# Designing a minibinder for a haloacid dehalogenase-like hydrolase

The target is a haloacid dehalogenase-like hydrolase from Nannocystis.

Target sequence: MSDSTPPPDLPLVAFDLIGVLAEPSWREIDGAPDRERWHRLRAGAIEEADFWDPAAAAAYRACLRLRTDRLALVSRLRARGHRIALATNFARAWLAVVREQLGGSGLVDHWLCSGELGVAKPDPRFWSHLRGLAPAVVVVDDQLDNVVAARAAGLIGVWALPGADLEARLFAALAGARGPLP

Starting binder sequence: MTEKEKKLLKIFKKHKKDVKKNIKKTEDPQTLKELKMILANLDDLEDKVTSGKFDFSKMHEAISVDLDTDVALKLQAKLIRKIQDEFDVDF

Structure prediction before any mutation:
């Protein structure tokens, strides 16, 4: 079945969620889980029902706030013709809340969530999923290990450094995108 | 000086050696500039730790330098990982 979707001419822009499109998260919740358990949850190795009690889960949801300036940036990229992906190390059950807010807006074309994929950033297999979506991919992430890993996987990596003008950094990367594009 | 401060200084001093080794190998002017920025930031941070002025609650901001070259970013990522592992934190 063919569709009329125009061919992609511009890089796919893949945004991290926490620290890029949303304010900082669970790390600020009183009684935050230890690193090992958190890592296992985000990799899909622990079920959500076995990880949180309801109060902790509710507190985490209450801390999840999307950044209006970053959603406006996404809107401008879409107006220019870019497809948008969300590329996040996130628990499966929590993505439904984000999808309601972002999916209703039509801002995100592709949803890559580590809890759904069973593999997390910076694993090369995560980047393979992104590479499969477009011949050119720009990754925006606040975690430097992810940016370095994305670049090593042949993607264009943009570090969302605190205090820097992310939009300026992103558009500079888009203007100079000459890397491993086919 | 606290044990926490001693551990941090040890990490900084070791990392400075790695940065200096890369400075010796680097021909690219932009990479060289960024490696020197990392080194200068580490010198400033060491002074803050030894004088008791280092704010551990702002560790990630303090150690982050505005970098763009692959070599400098890899070194910065290595430092961040060492600190996260030593202090059992995620930034």
């Amino acid at each position: 079945m063919s569709d009329s979707t125009p061919p992609p001419d511009l890089p796919l822009v893949a945004f991290d969620l926490i620290g890029v499109l949303a304010e900082p998260s669970w790390r600020e919740i009183d009684g935050a889980p230890d690193r090992e358990r958190w890592h296992r949850l985000r990799a899909g190795a622990i079920e959500e029902a076995d990880f949180w009690d309801p109060a902790a889960a509710a507190a985490y949801r209450a801390c999840l706030r999307l950044r209006t300036d970053r959603l406006a940036l996404v809107s401008r990229l879409r107006a220019r013709g870019h497809r948008i992906a969300l590329a996040t190390n996130f628990a499966r059950a929590w993505l439904a809340v984000v999808r309601e807010q972002l999916g209703g807006s039509g801002l995100v074309d592709h949803w890559l969530c580590s809890g759904e994929l069973g593999v997390a950033k910076p694993d090369p297999r995560f980047w393979s999923h992104l590479r499969g979506l477009a011949p050119a991919v720009v990754v925006v992430d606040d975690q430097l290990d992810n940016v370095v890993a994305a670049r090593a996987a042949g993607l264009i990596g943009v570090w969302a450094l605190p205090g820097a003008d992310l939009e300026a950094r992103l558009f500079a990367a888009l203007a100079g995108a000459r890397g491993p594009l086919p | 000086m606290t044990e926490k401060e001693k551990k941090l200084l040890k990490i900084f001093k070791k990392h400075k050696k790695d940065v200096k080794k890369n400075i010796k190998k680097t021909e690219d002017p932009q990479t060289l500039k960024e490696l020197k920025m990392i080194l200068a930031n580490l010198d400033d941070l060491e002074d803050k730790v030894t004088s008791g002025k280092f704010d551990f609650s702002k560790m990630h901001e303090a150690i982050s330098v505005d970098l763009d070259t692959d070599v400098a970013l890899k070194l910065q990522a290595k430092l961040i990982r060492k600190i996260q592992d030593e202090f059992d934190v995620d930034f």

Every structure and every shift in binding described here is a computed prediction, unconfirmed by measurement.

## 1. D66→Y

Problem: The baseline, our best design so far, is the starting binder. Its loop residue D66 packs against target L161 and forms a salt bridge with target R169. After D66→Y, does predicted binding go down?

Solution: Yes, it goes down, so the baseline stands. Tyrosine lies against both L161 and R169 but has no negative charge. Packing against this arginine appears to be a poor substitute for pairing with it.

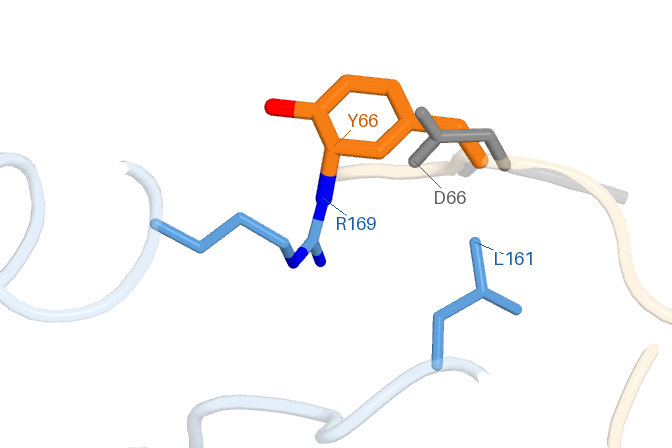
D66→Y beside target L161 and R169, with the old side chain gray, the new one orange and target residues blue. Each close-up shows one of several predicted models, with close polar atoms joined by dashes; the text goes by what most predictions agree on, which may be fewer bonds.

## 2. D88→S

Problem: Binder loop residue D88 rests against target R35 in a salt bridge. Claim: the D88→S variant and the baseline bind about equally. True or false?

Solution: True, as modelled, and we keep the baseline. Serine only grazes R35, and binder Q84 loses its backbone hydrogen bond to that arginine. Binder D85 and D90 also pair with R35, which may make D88 dispensable.

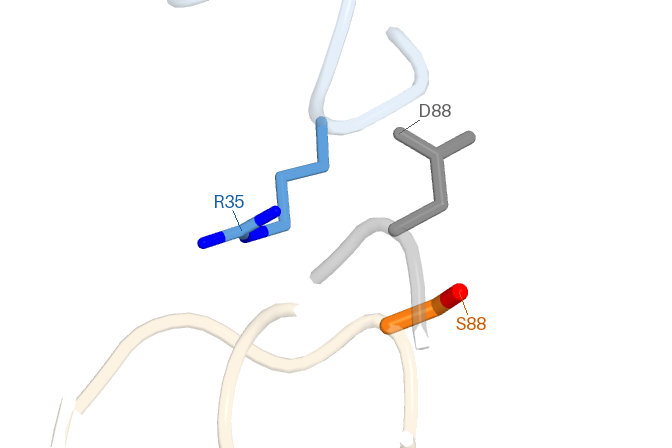
D88→S beside target R35.

## 3. V89→W

Problem: In the binder's tail, V89 makes a backbone hydrogen bond to target R35. How does V89→W compare with the baseline in affinity?

Solution: It is predicted to fall short and is dropped. Tryptophan settles against target R27, and binder Q84 gains a hydrogen bond to target Q143. However, R35 loses both the bond from position 89 and its salt bridge with binder D90. The bulky ring may pull the tail out of position.

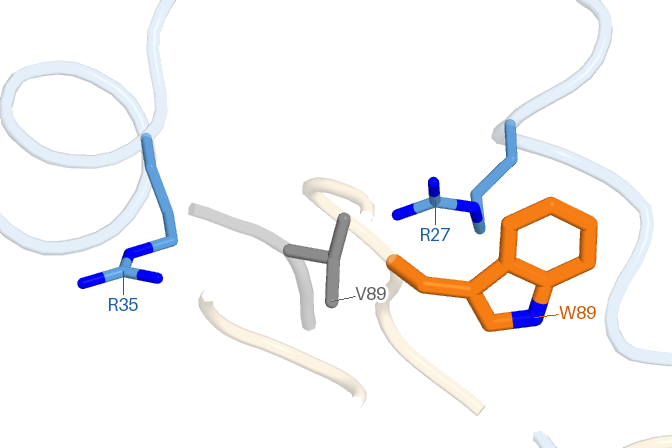
V89→W with target R27 and R35.

## 4. D85→R

Problem: D85, on the binder's fourth helix, forms a salt bridge with target R35. Would you expect D85→R to destabilise the complex?

Solution: No, predicted stability is about the same, and the baseline stays. The arginine finds no lasting partner and binder Q84 loses its bond to R35, while binder I80 gains contact with target W159. Even a charge reversal is tolerated, perhaps because other acids remain around R35.

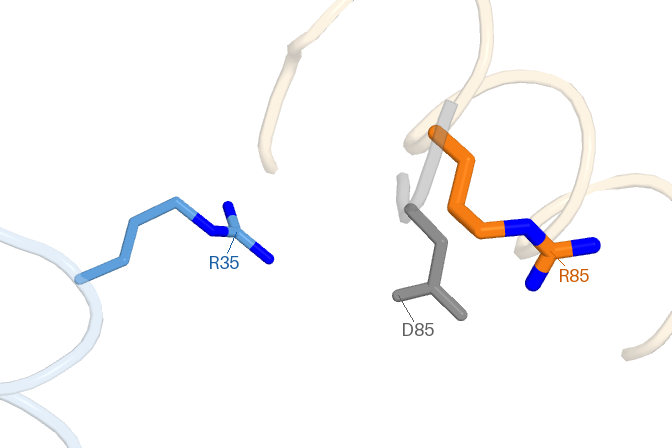
D85→R near target R35.

## 5. Q84→S and D90→N

Problem: Binder Q84, in the fourth helix, makes a backbone hydrogen bond to target R35, while D90 in the tail packs and pairs with the same arginine. With Q84→S and D90→N together, does binding drop?

Solution: Yes, the prediction is for a drop, and both are discarded. Serine holds no steady contact, and asparagine hardly reaches R35. Loosening two holds on one arginine may be too much, though we cannot apportion the blame.

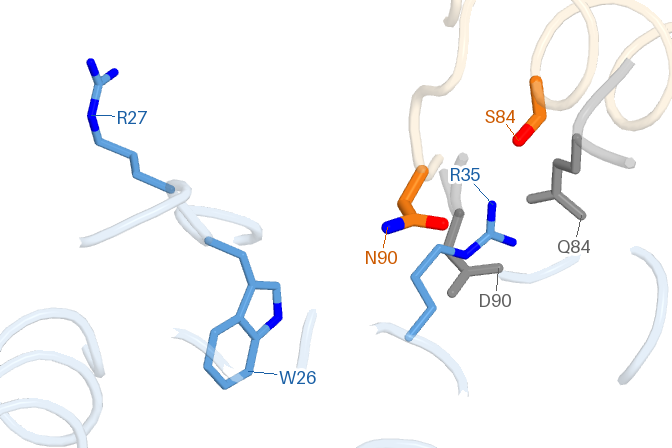
Q84→S and D90→N with target W26, R27 and R35.

## 6. D90→Q

Problem: Now we alter only binder D90, with its salt bridge to target R35. True or false: D90→Q binds about as well as the baseline?

Solution: True, by prediction, so the baseline is unchanged. Glutamine gives up R35 and hydrogen-bonds to target Q143 instead, which may compensate. A negative charge at position 90 does not look indispensable.

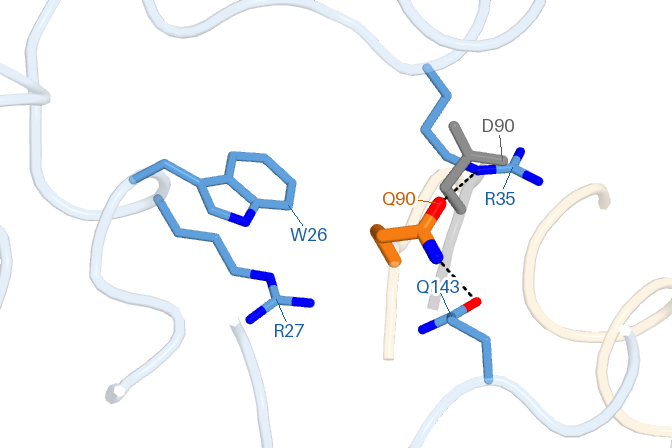
D90→Q with target W26, R27, R35 and Q143.

## 7. R81→V

Problem: On the fourth helix, binder R81 pairs with target D145 but also sits near the like charge of target R35. Where does R81→V stand against the baseline in affinity?

Solution: The two match closely in the prediction, and R81 stays. Valine has no persistent contact with the target. Removing an attraction and a repulsion together plausibly leaves little net effect.

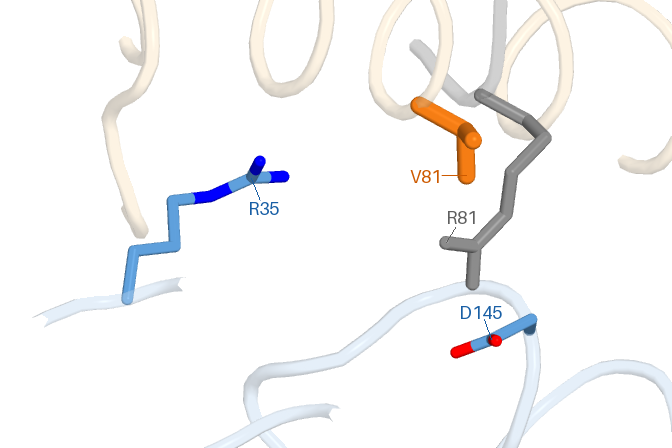
R81→V with target R35 and D145.

## 8. Q76→H

Problem: Binder Q76, also on the fourth helix, packs against target L144 and W159. Would you expect Q76→H to destabilise the complex?

Solution: No, the complex is predicted to be stabilised, and this variant becomes the baseline. Histidine touches the same residues, while binder S64 loses contact with W159. The contacts alone do not explain the gain, but a flat, rigid ring may fit a leucine and a tryptophan better than a flexible amide does.

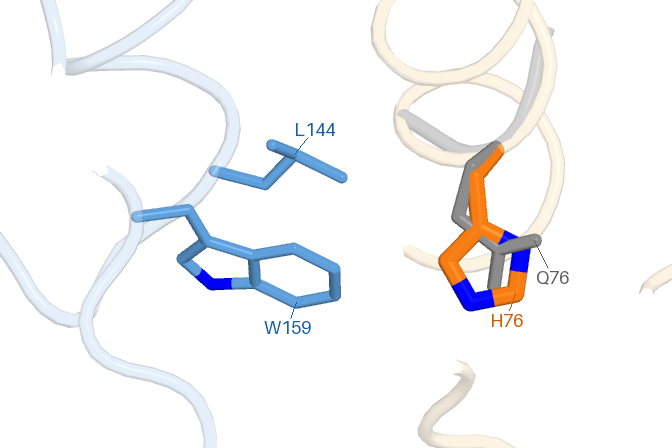
Q76→H against target L144 and W159.

## 9. D68→K

Problem: In the baseline, binder loop residue D68 forms salt bridges with target R151 and R169, plus a backbone hydrogen bond to R151. Does D68→K lower binding?

Solution: Yes, computed binding is lower, and D68 is retained. The backbone bond survives, but the salt bridges vanish. Binder S64, D66 and L73 gain packing on target P162, L161 and R151, respectively. That apparently cannot make up for putting a positive charge where an acid served both arginines.

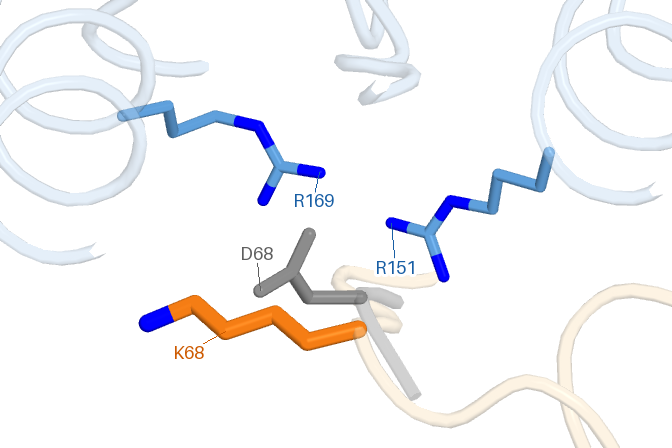
D68→K with target R151 and R169.

## 10. D70→E

Problem: Binder D70, early in the fourth helix, pairs with target R151. Claim: D70→E and the baseline bind about equally. True or false?

Solution: False; the variant is predicted to bind worse and is set aside. Glutamate makes no stable contact, although binder D66 gains packing on target L161. The charge is identical, so the extra methylene probably leaves the carboxylate badly placed for R151.

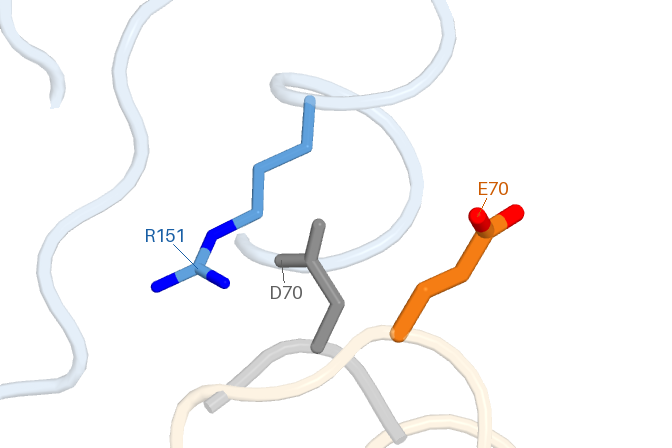
D70→E near target R151.

## 11. H60→K and D90→E

Problem: H60, on the binder's third helix, rests on target P162. Binder D90 now packs and pairs with target R35, hydrogen-bonds to target H39 and makes a backbone bond to target R27. How does the variant with H60→K and D90→E compare in affinity?

Solution: It is predicted to outperform the baseline, and both changes carry forward. Lysine keeps P162 and adds a salt bridge to target D142. Glutamate gives up the hydrogen bonds but retains the R35 salt bridge and packs against target R27, R35 and W38. Binder D88 loses its bridge to R35 in this model. The new charge pair, the broader packing or both could explain the gain.

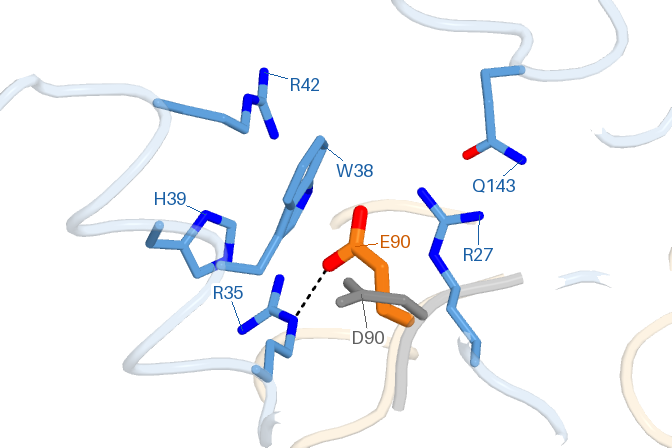
D90→E with target R27, R35, W38, H39, R42 and Q143.

## 12. L67→I

Problem: Binder loop residue L67 meets the target through a backbone hydrogen bond to R169. Should L67→I destabilise the complex?

Solution: No, the model favors greater stability, and I67 joins the baseline. Isoleucine preserves the bond and also packs against target W159, while binder Q84 regains its backbone bond to target R35. Branching closer to the backbone seems to bring nonpolar surface within reach of the tryptophan ring.

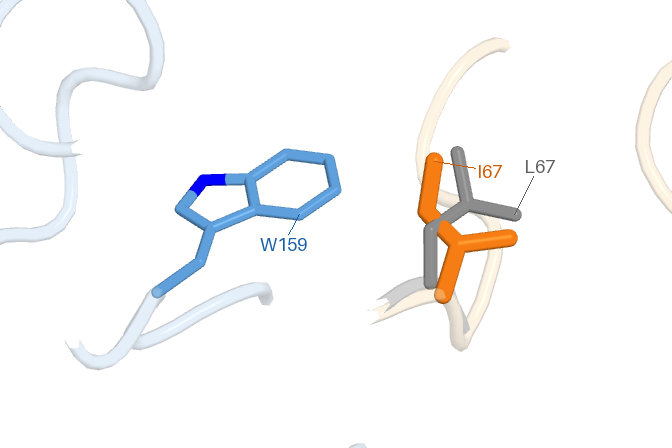
L67→I beside target W159.

## 13. D88→E

Problem: In the current baseline, binder D88 again forms a salt bridge with target R35. Does binding go down after D88→E?

Solution: No, it is predicted to stay level, so we keep D88. Glutamate merely brushes R35. As with serine in step 2, losing this bridge costs little, which suggests it is redundant.

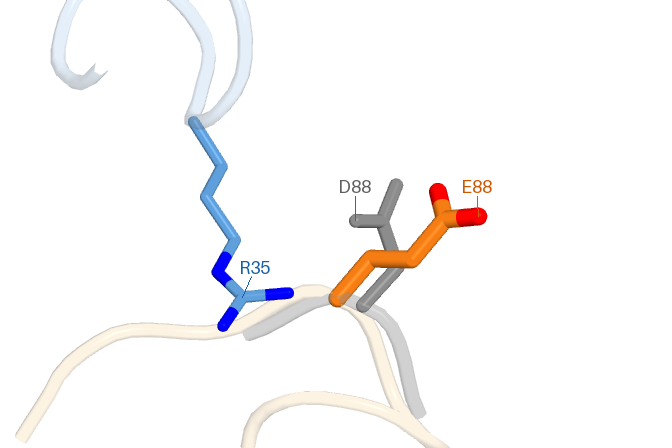
D88→E beside target R35.

## 14. S64→A and L73→M

Problem: Binder loop residue S64 makes only glancing contact with target L161 and P162. Binder L73, on the fourth helix, packs against target L144 and R151. True or false: the variant with S64→A and L73→M binds about as well as the baseline?

Solution: True, as computed, and neither is adopted. Alanine packs against L161 and P162, methionine adds target V147 and W159 to leucine's partners, and binder E90 gains salt bridges to target R27 and R42. The contacts do not explain why this brings no predicted benefit.

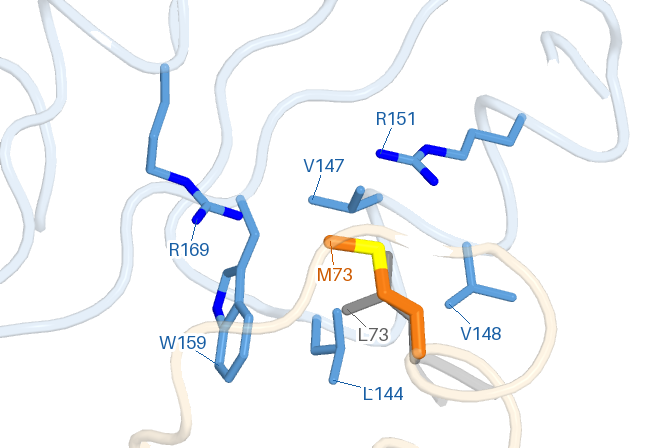
L73→M with target L144, V147, V148, R151, W159 and R169.

## 15. L73→M and V89→I

Problem: Binder L73 rests on target L144 and R151, and binder V89 makes its backbone bond to target R35. How does combining L73→M with V89→I affect affinity?

Solution: Predicted affinity closely matches the baseline, which we keep. Methionine again extends to target V147 and W159, while isoleucine scarcely meets R35. With two different companion changes, methionine gives no clear advantage, perhaps because its flexibility offsets its wider reach.

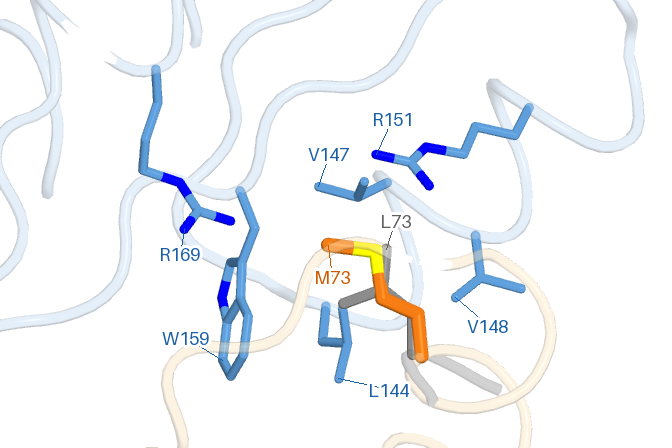
L73→M among target L144, V147, V148, R151, W159 and R169.

## 16. D70→E and V89→Y

Problem: Binder D70 pairs with target R151, and binder V89 bonds through its backbone to target R35. Would you expect D70→E with V89→Y to destabilise the complex?

Solution: Yes, it is predicted to be less stable, and the baseline holds. Each new residue only skims its arginine, although binder S64 gains packing on target L161 and binder E90 pairs with target R27. D70→E was unfavorable alone in step 10, so it could account for the result without any harm from tyrosine.

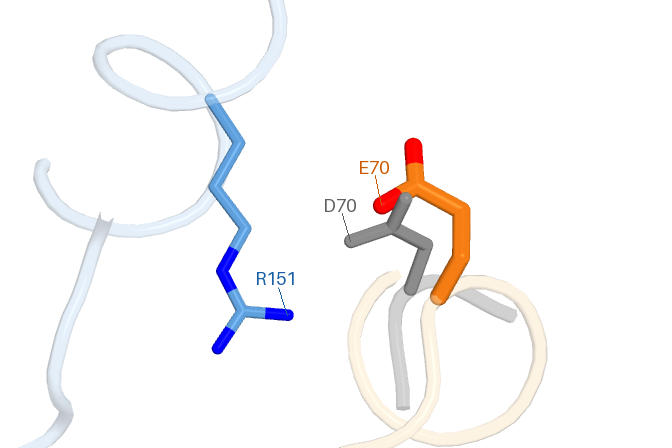
D70→E beside target R151.

## 17. D66→R and E90→K

Problem: Binder D66 pairs with target R169. Binder E90 pairs with target R35 and packs against target R27, R35 and W38. After D66→R and E90→K, does binding fall?

Solution: Yes, predicted binding falls sharply, and both are discarded. Arginine moves to target A164 and the backbone of target G163. Lysine touches target Q143 and makes a backbone bond to R27, but lies near the positive target R42. Both salt bridges disappear, as do the backbone bonds from binder Q84 and V89 to R35. Reversing two charges against an arginine-rich surface is the likely cause, though their shares are unknown.

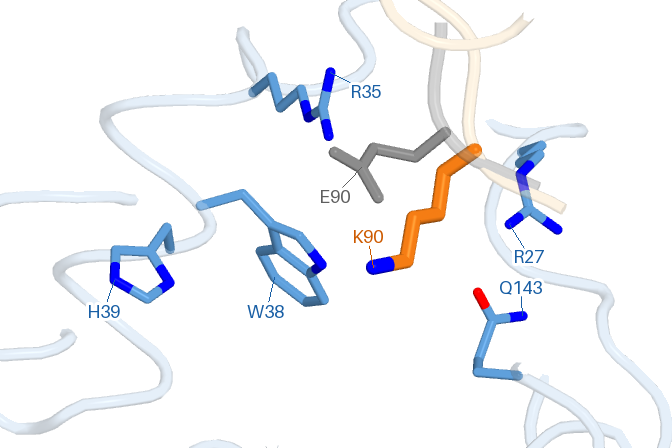
E90→K with target R27, R35, W38, H39 and Q143.

## What this target wants

The best design comes from step 12 and carries H60→K, L67→I, Q76→H and D90→E. It is predicted to bind far better than the starting design, with a confidently modelled interface.

Final binder sequence: MTEKEKKLLKIFKKHKKDVKKNIKKTEDPQTLKELKMILANLDDLEDKVTSGKFDFSKMKEAISVDIDTDVALKLHAKLIRKIQDEFDVEF

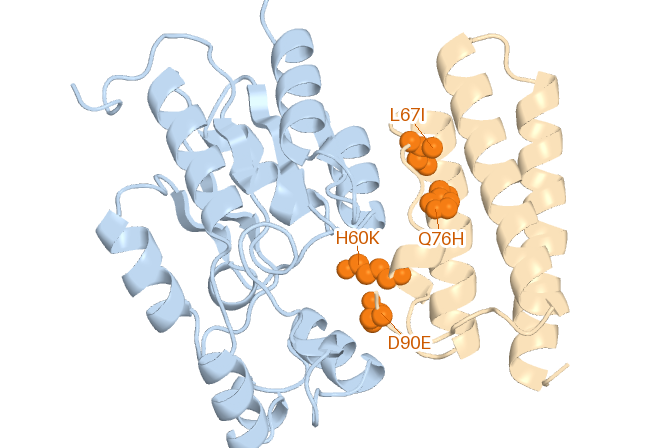
The final complex, with the target pale blue, the binder pale orange and side chains that differ from the start as orange spheres.

The predictions favor aspartates at binder positions 66, 68 and 70, facing target R169 and R151. At position 70, length matters as well as charge. Beside these acids, they favor close packing on target L144 and W159, with isoleucine at binder position 67 and histidine at 76. Binder L73, A77 and I80 complete that patch.

Lysine at binder position 60, reaching target D142, and glutamate at 90, lying against target R27, R35 and W38, are favored as a pair. Binder positions 81, 85 and 88 appear more forgiving, each giving up a salt bridge at little predicted cost.

The predictions argue against removing or reversing the charges that face target R151 and R169, lengthening binder D70, or placing tryptophan at binder position 89. They also suggest that extra contacts alone are no sure sign of a better design.